A phenylalanine in a loop of the target, an SH3 domain-containing protein from Streptomyces, lay against both chains of the starting antibody Fv. Every structure and outcome here came from computer prediction, with nothing measured at the bench.

Target: MTQTAAVSAATLTLAGAAFVLAPSASAVGTSACNSGQSFIHSPFPGHLNTGPVNLRTSPSTGSSSKGLLAKGTSLNLYCWKVDRKGDWDYAKATSGAHKNTYGWVYDKYVDWK

Starting Fv: VH: EVQLVESGGGLVQPGGSLRLSCAASEFTISDYFMSWVRQAPGKGLEWVSVIFLSGMTYYADSVKGRFTISRDSSKNTLYLQMNSLRAEDTAVYYCARLEKGVGFDYWGQGTLVTVSS VL: DIQMTQPPSPLFASVGDRVTITCRASQSISIVLAWYQQKPGKAPKLLIYKASTLQSGVPSRFSGSGSETEFTLTISSLQPDDFATYYCQQNFNLPLTFGQGTKVEIK

Predicted complex (target, then binder):
Amino acid sequence: MTQTAAVSAATLTLAGAAFVLAPSASAVGTSACNSGQSFIHSPFPGHLNTGPVNLRTSPSTGSSSKGLLAKGTSLNLYCWKVDRKGDWDYAKATSGAHKNTYGWVYDKYVDWK
Amino acid sequence: EVQLVESGGGLVQPGGSLRLSCAASEFTISDYFMSWVRQAPGKGLEWVSVIFLSGMTYYADSVKGRFTISRDSSKNTLYLQMNSLRAEDTAVYYCARLEKGVGFDYWGQGTLVTVSS
Amino acid sequence: DIQMTQPPSPLFASVGDRVTITCRASQSISIVLAWYQQKPGKAPKLLIYKASTLQSGVPSRFSGSGSETEFTLTISSLQPDDFATYYCQQNFNLPLTFGQGTKVEIK
Repeated sequence: MTQTAAVSAATLTLAGAAFVLAPSASAVGTSACNSGQSFIHSPFPGHLNTGPVNLRTSPSTGSSSKGLLAKGTSLNLYCWKVDRKGDWDYAKATSGAHKNTYGWVYDKYVDWK
Repeated sequence: EVQLVESGGGLVQPGGSLRLSCAASEFTISDYFMSWVRQAPGKGLEWVSVIFLSGMTYYADSVKGRFTISRDSSKNTLYLQMNSLRAEDTAVYYCARLEKGVGFDYWGQGTLVTVSS
Repeated sequence: DIQMTQPPSPLFASVGDRVTITCRASQSISIVLAWYQQKPGKAPKLLIYKASTLQSGVPSRFSGSGSETEFTLTISSLQPDDFATYYCQQNFNLPLTFGQGTKVEIK
């Protein structure tokens, strides 16, 4: 389990504009990734191969949904969680009703392209 | 059955170039992450390069700027263009399929590259 | 870069022995670890992925355990076919890295 000294910044926050280092929902969300972290600032394009699909708050079927994504919704894929029960991708929807919303989608529902 | 067959290895002088090929059968190469992994004689395995489904490529630091991974979907073939070869590049070069979250699930037989004066 | 460390080779064993091979990662890699078997003149073969999931067609005498930084491959009763070199490999981040290998040789 890797911990960042994290959170801190909430603190250092101020307007660190030039800083991709400022904590963000994206940075906090990516802490649950256990693979693909090398690509956080160069995300992969992808899309949903089925729908409706929950955009979830954490990489589990028991977590809350931020909303439903339709089949074909475009995604940016930042990193992922490898799990024995199935993998999860941390994504931002780039089309559809939830455009620009970050969350977790079950990897089986994603075509990476 | 899935097969990967490498070719193009041989003896080459330092500073020379060589192009390796890897013909894939029973799957479409552009649907998978594809990689080159090498093994110097009597040594361990070293990852060299990967090409992702998107076509994005990544390299080990030891080969950046000298090696180029590519593929030709019409021939279902993966390539490794090796330029400015050095003695330390001497190895058996394997073509391998990388399954995200799993690892290298299929490997070719390897092709030997020897860089020697 | 994530360094993967395996114990020095060779590891001597006899048929029937319980063989344990360890692998240490220089930082946490969760469960994102694979084990490979390689025999002389042959390509590596995937045995185990996600630290403990057995690849299809691999004999059940092979098992894997561990997470984070410490991982173990176990052969419950060594068979003649199991004399080989075993590599661990992390798929957590680029560059992908292997351990140096642990060769299991006949005692």

H: and L: mark heavy- and light-chain residues, numbered sequentially along each chain, while target residues carry no prefix. That phenylalanine, Phe39, met H:Phe52, H:Tyr58 and L:Leu94. Elsewhere, H:Lys100 lay against Trp80 and Trp112 and paired with Asp107. Each variant was compared with the parent sequence, the best design up to that point.

## Variant 1

Changing L:Val32 to Leu and L:Asn93 to Ala reduced predicted binding. In the parent, the valine had touched Asn34 and Val82, and the asparagine had hydrogen-bonded to Ser38. The variant could not be placed reliably, so crowding by leucine and loss of that bond remained only possible causes.

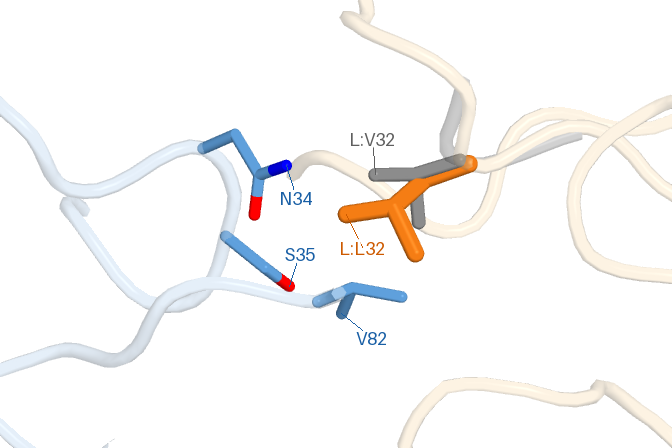
L:Val32 (gray) to Leu (orange), overlaid on the parent pose, with the target's Asn34, Ser35 and Val82 in blue. Here and below, any dashes link polar atoms that lie close in one sampled model; a bond that most other predictions lack is treated as absent in the text.

## Variant 2

With H:Leu53 to Thr and L:Ser52 to Asp, predicted binding improved greatly. Leucine had only grazed Trp112, whereas threonine hydrogen-bonded to its backbone. Aspartate turned a hydrogen bond with the positively charged Arg84 into a salt bridge, and H:Asp31 gained another with Lys113. Either mutation could have driven the gain, and both entered the parent sequence.

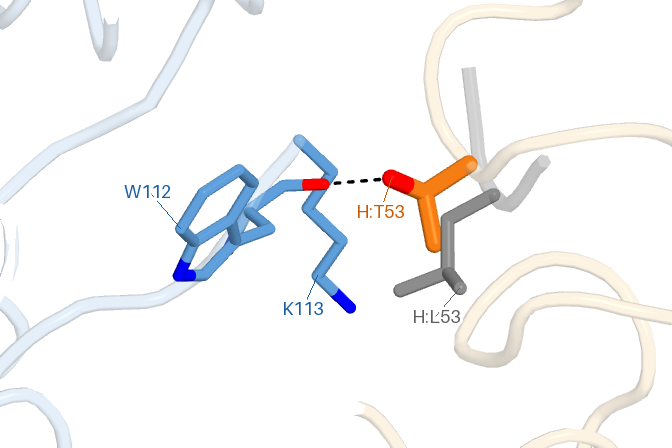
H:Leu53 to Thr, beside Trp112 and Lys113.

## Variant 3

Predicted binding fell sharply with H:Tyr58 to His, L:Ile31 to Arg and L:Asp52 to Ser. Tyrosine had contacted Phe39, and isoleucine Val82 and Arg84. No dependable pose emerged, but removing Arg84's acidic partner while adding a positive charge nearby may have been costly.

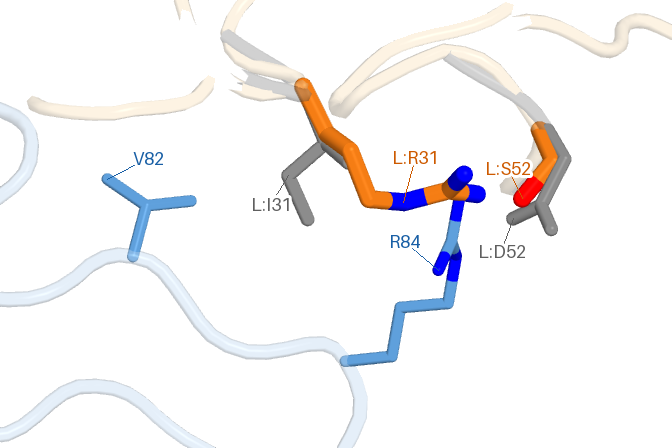
L:Ile31 to Arg and L:Asp52 to Ser, overlaid on the parent pose near Val82 and Arg84.

## Variant 4

H:Thr53 to Tyr and L:Ser30 to Thr left predicted binding essentially unchanged. Tyrosine traded the backbone hydrogen bond for contact with Trp112, suggesting that the bond was replaceable. The light-chain threonine, retaining a hydroxyl, bonded to Asn34 as serine had. The parent sequence stayed.

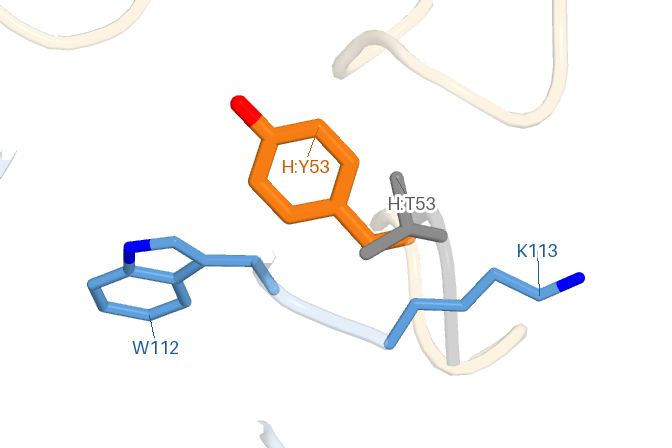
H:Thr53 to Tyr, near Trp112 and Lys113.

## Variant 5

Together, H:Thr53 to Gln, H:Ser54 to Ala and L:Ala51 to Leu greatly reduced predicted binding. The original residues had, respectively, bonded to the Trp112 backbone, rested against Pro45 and brushed Arg84. With the variant's placement uncertain, contacts could not explain the loss.

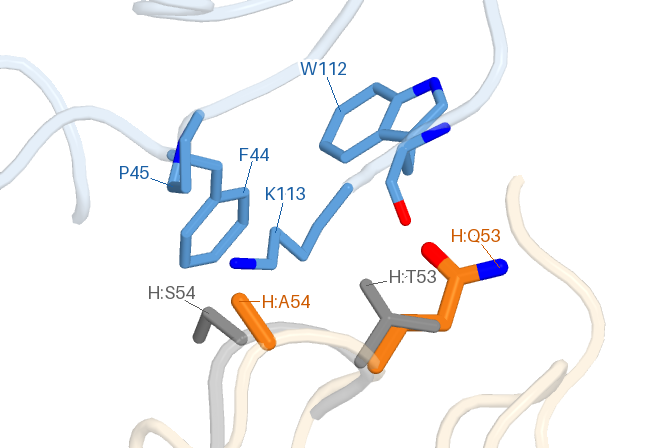
H:Ser54 to Ala and H:Thr53 to Gln, with Phe44, Pro45, Trp112 and Lys113.

## Variant 6

Mutating H:Phe33 to Gly and L:Leu94 to Ser brought a large reduction in predicted binding. The parent's side chains had covered Phe44 and Phe39, respectively. There was no trustworthy pose, but stripping hydrophobic surface from opposite both rings was a plausible cause.

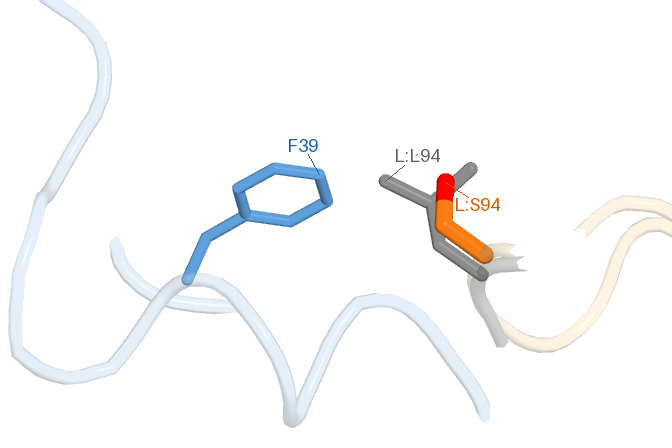
L:Leu94 to Ser, overlaid on the parent pose beside Phe39.

## Variant 7

H:Gly101 to Ser and L:Leu94 to His improved predicted binding. Glycine had hardly reached Val82 and Asp87, while serine touched the first and hydrogen-bonded to the second. Histidine preserved the Phe39 contact, though H:Phe33 lost Phe44. The added hydroxyl probably helped, but was not tested alone. Both mutations were carried forward.

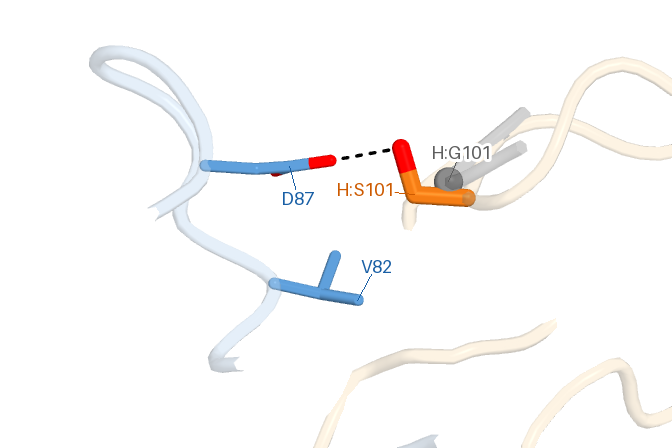
H:Gly101 to Ser, with Val82 and Asp87.

## Variant 8

Predicted binding was reduced by L:Ser30 to Tyr and L:Val32 to Thr. Serine's hydrogen bond to Asn34 disappeared, and tyrosine only skimmed Asn34 and Val82. Threonine kept valine's contact with Val82, but the pose moved and L:Asp52 no longer lay against Arg84. The bulky ring may have fitted poorly where small side chains had sat.

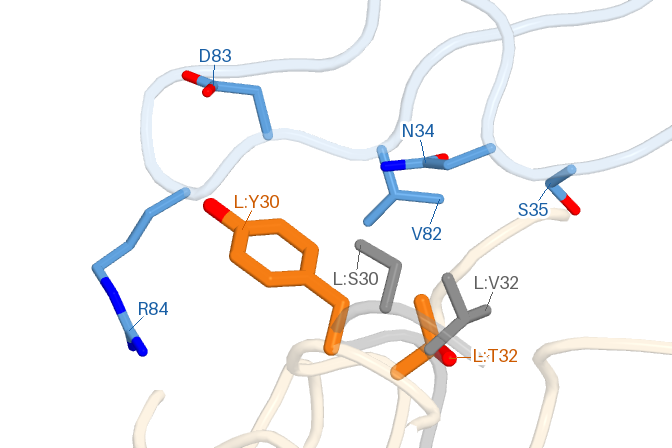
L:Ser30 to Tyr and L:Val32 to Thr, near Asn34, Val82 and Arg84.

## Variant 9

After L:Phe92 to Leu and L:His94 to Pro, predicted binding stayed about the same. Leucine leaned on Ser35 instead of Asn34 and kept the backbone hydrogen bond to Ser35, while proline gave up Phe39. New heavy-chain contacts with Phe44 and Trp80 may have compensated. Neither mutation was kept.

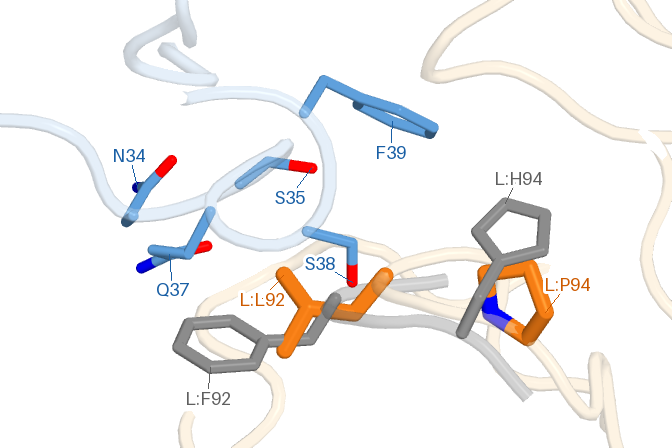
L:Phe92 to Leu and L:His94 to Pro, with Asn34, Ser35 and Phe39.

## Variant 10

Predicted binding dropped steeply with H:Phe52 to Trp and H:Lys100 to Val. Tryptophan still met Phe39 and Phe44. Lysine, however, had stretched past Trp80 and Trp112 to form salt bridges with Asp87, Asp89 and Asp107, and the short, neutral valine retained only Trp80. Leaving that acidic cluster without its lysine was the likelier cause.

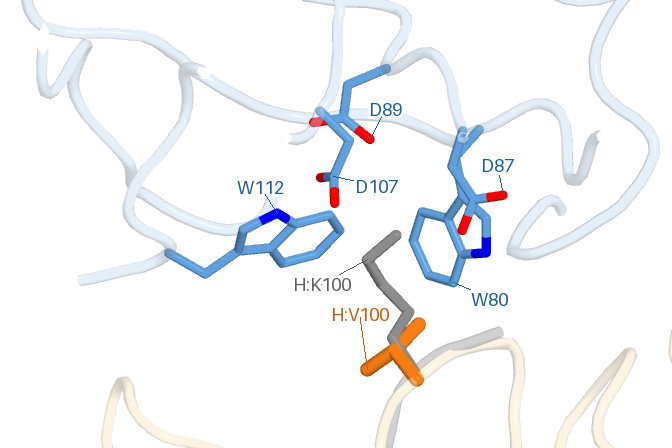
H:Lys100 to Val, among Trp80, Asp87, Asp89, Asp107 and Trp112.

## Variant 11

The combination of H:Phe52 to Tyr, H:Ser54 to Asp and L:His94 to Leu greatly improved predicted binding. Phenylalanine had touched Phe39 and Phe44; tyrosine, with its extra hydroxyl, hydrogen-bonded to the Phe39 backbone and lay against Ile40, His41 and Phe44. Aspartate kept serine's Pro45 contact, reached Phe44 and bonded to His41. Leucine stayed against Phe39 and added a backbone-to-backbone bond with Ser38.

This broader grip apparently outweighed losses that included the bond from L:Ser30 to Asn34. No single mutation could be credited, and all three joined the parent sequence.

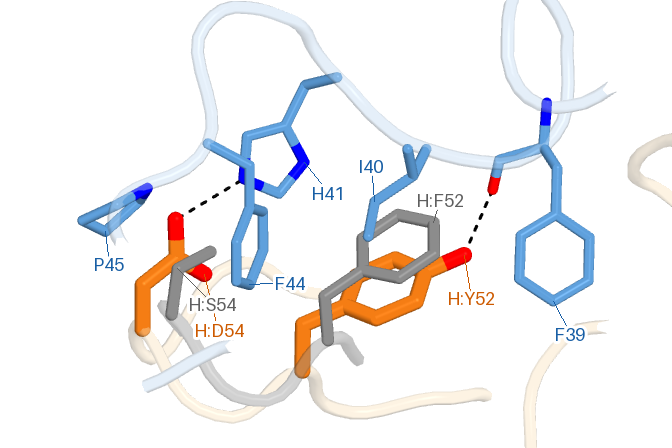
H:Phe52 to Tyr and H:Ser54 to Asp, with Phe39, Ile40, His41, Phe44 and Pro45.

## Variant 12

H:Asp54 to Pro and H:Met56 to Arg reduced predicted binding by a wide margin. Proline kept Phe44 and Pro45 but lost the His41 hydrogen bond. Arginine left methionine's contact with His41 for Phe44 and the backbone of Ser42 and Pro43. H:Tyr52 also lost its bond to Phe39, so the new bonds seemingly came at the expense of a better network.

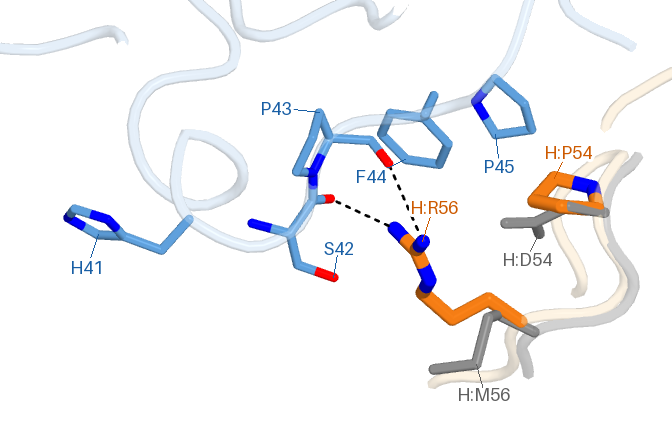
H:Asp54 to Pro and H:Met56 to Arg, along the stretch from His41 to Pro45.

## Variant 13

With H:Tyr52 to Arg and H:Leu98 to Pro, predicted binding was reduced. Arginine touched Phe39 and Phe44 but bonded to the backbone at Ser42 and Pro43 instead of Phe39. Proline lost leucine's Phe39 contact, and H:Asp54 lost its His41 bond. Again, reaching farther along the target seemed a poor exchange.

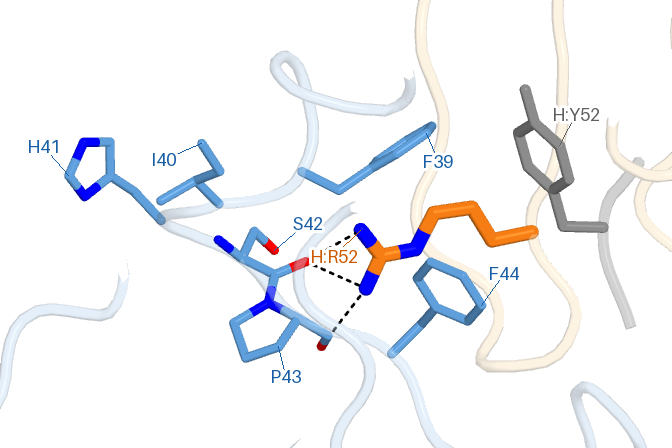
H:Tyr52 to Arg, alongside residues Phe39 to Phe44.

## Variant 14

Predicted binding was effectively unchanged by H:Phe33 to Trp and L:Lys50 to Arg. The larger ring added Phe39 and Trp112 to its contacts with Ile40 and Phe44, but H:Leu98 and H:Lys100 lost Phe39, perhaps cancelling the gain. Arginine reproduced lysine's salt bridge to Asp87 and bond to the Asp83 backbone. The parent sequence was retained.

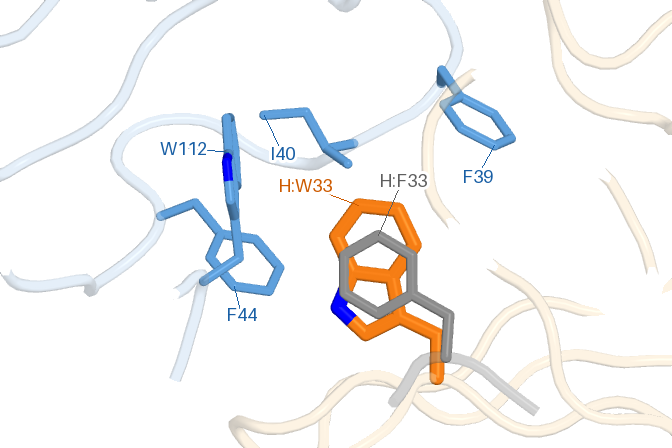
H:Phe33 to Trp, with Phe39, Ile40, Phe44 and Trp112.

## Variant 15

A large reduction in predicted binding followed H:Ser101 to Pro and L:Ser30 to Asp. Proline touched Asp87 but could not replace serine's hydrogen bonds to it and Trp80. Where L:Ser30 had just brushed Asn34, aspartate bonded to it and paired with Lys81. Yet the binder shifted and H:Tyr52 lost its Phe39 bond, which probably cost more than the new salt bridge offered.

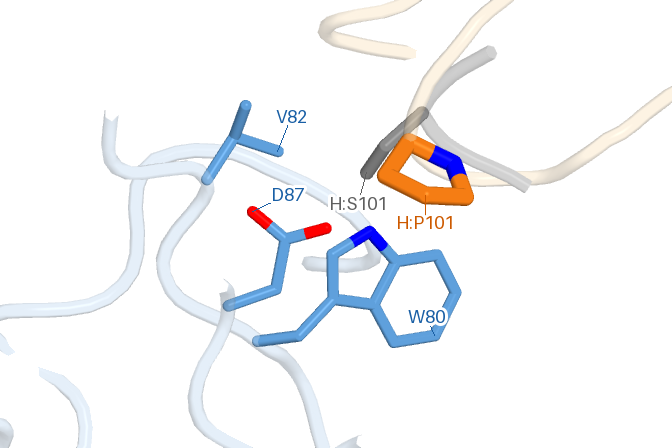
H:Ser101 to Pro, near Trp80, Val82 and Asp87.

## Variant 16

Changing H:Asp31 to Trp and H:Lys100 to Tyr greatly reduced predicted binding. Tryptophan still touched Lys113 but lost the salt bridge. Tyrosine kept lysine's aromatic neighbours and hydrogen-bonded to Asp107 and Trp112, yet the salt bridges to Asp89 and Asp107 were gone. Rings apparently could not stand in for these charges, though the two losses were not separated.

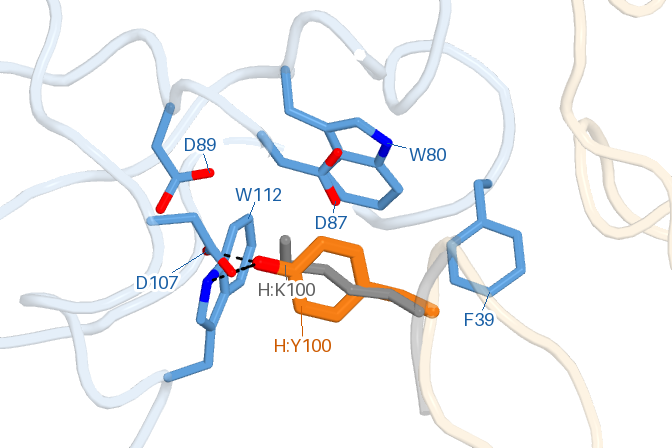
H:Lys100 to Tyr, with Phe39, Trp80, Asp89, Asp107 and Trp112.

## What the target wants

Variant 11 was the best design overall, with a confidently modelled interface and predicted binding greatly improved over the start. It carried five net mutations: H:Tyr52, H:Thr53, H:Asp54, H:Ser101 and L:Asp52.

Final Fv: VH: EVQLVESGGGLVQPGGSLRLSCAASEFTISDYFMSWVRQAPGKGLEWVSVIYTDGMTYYADSVKGRFTISRDSSKNTLYLQMNSLRAEDTAVYYCARLEKSVGFDYWGQGTLVTVSS VL: DIQMTQPPSPLFASVGDRVTITCRASQSISIVLAWYQQKPGKAPKLLIYKADTLQSGVPSRFSGSGSETEFTLTISSLQPDDFATYYCQQNFNLPLTFGQGTKVEIK

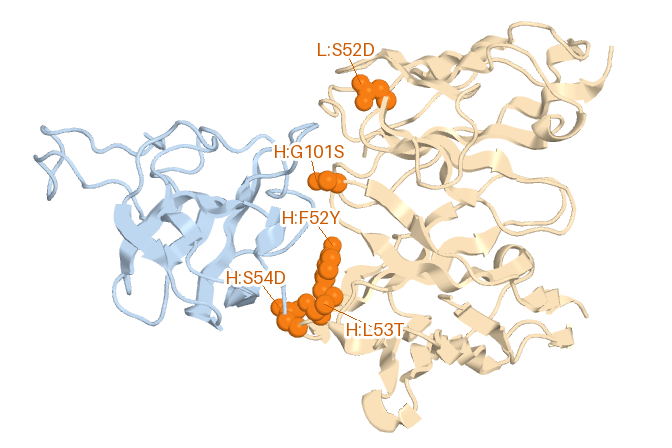
The final complex, with the target pale blue, the binder pale orange and side chains that differ from the start as orange spheres.

The predictions favored hydrophobic cover for Phe39, Ile40 and Phe44, supplied by an aromatic ring at H:33, tyrosine at H:52 and leucines at H:98 and L:94. They also favored hydrogen bonds from H:Tyr52 to the Phe39 backbone, H:Asp54 to His41, and H:Ser101 to Trp80 and Asp87.

Matching charges completed the preferred pattern: lysine at H:100 for Asp89 and Asp107, lysine or arginine at L:50 for Asp87, and aspartates at L:52 and H:31 for Arg84 and Lys113. Either threonine or tyrosine suited H:53, beside Trp112.

Because mutations always came in groups, the warnings applied to combinations. The predictions argued against removing those charges, shrinking both H:33 and L:94, placing proline at H:54, H:98 or H:101, and adding contacts that cost the hydrogen bonds around Phe39 and His41.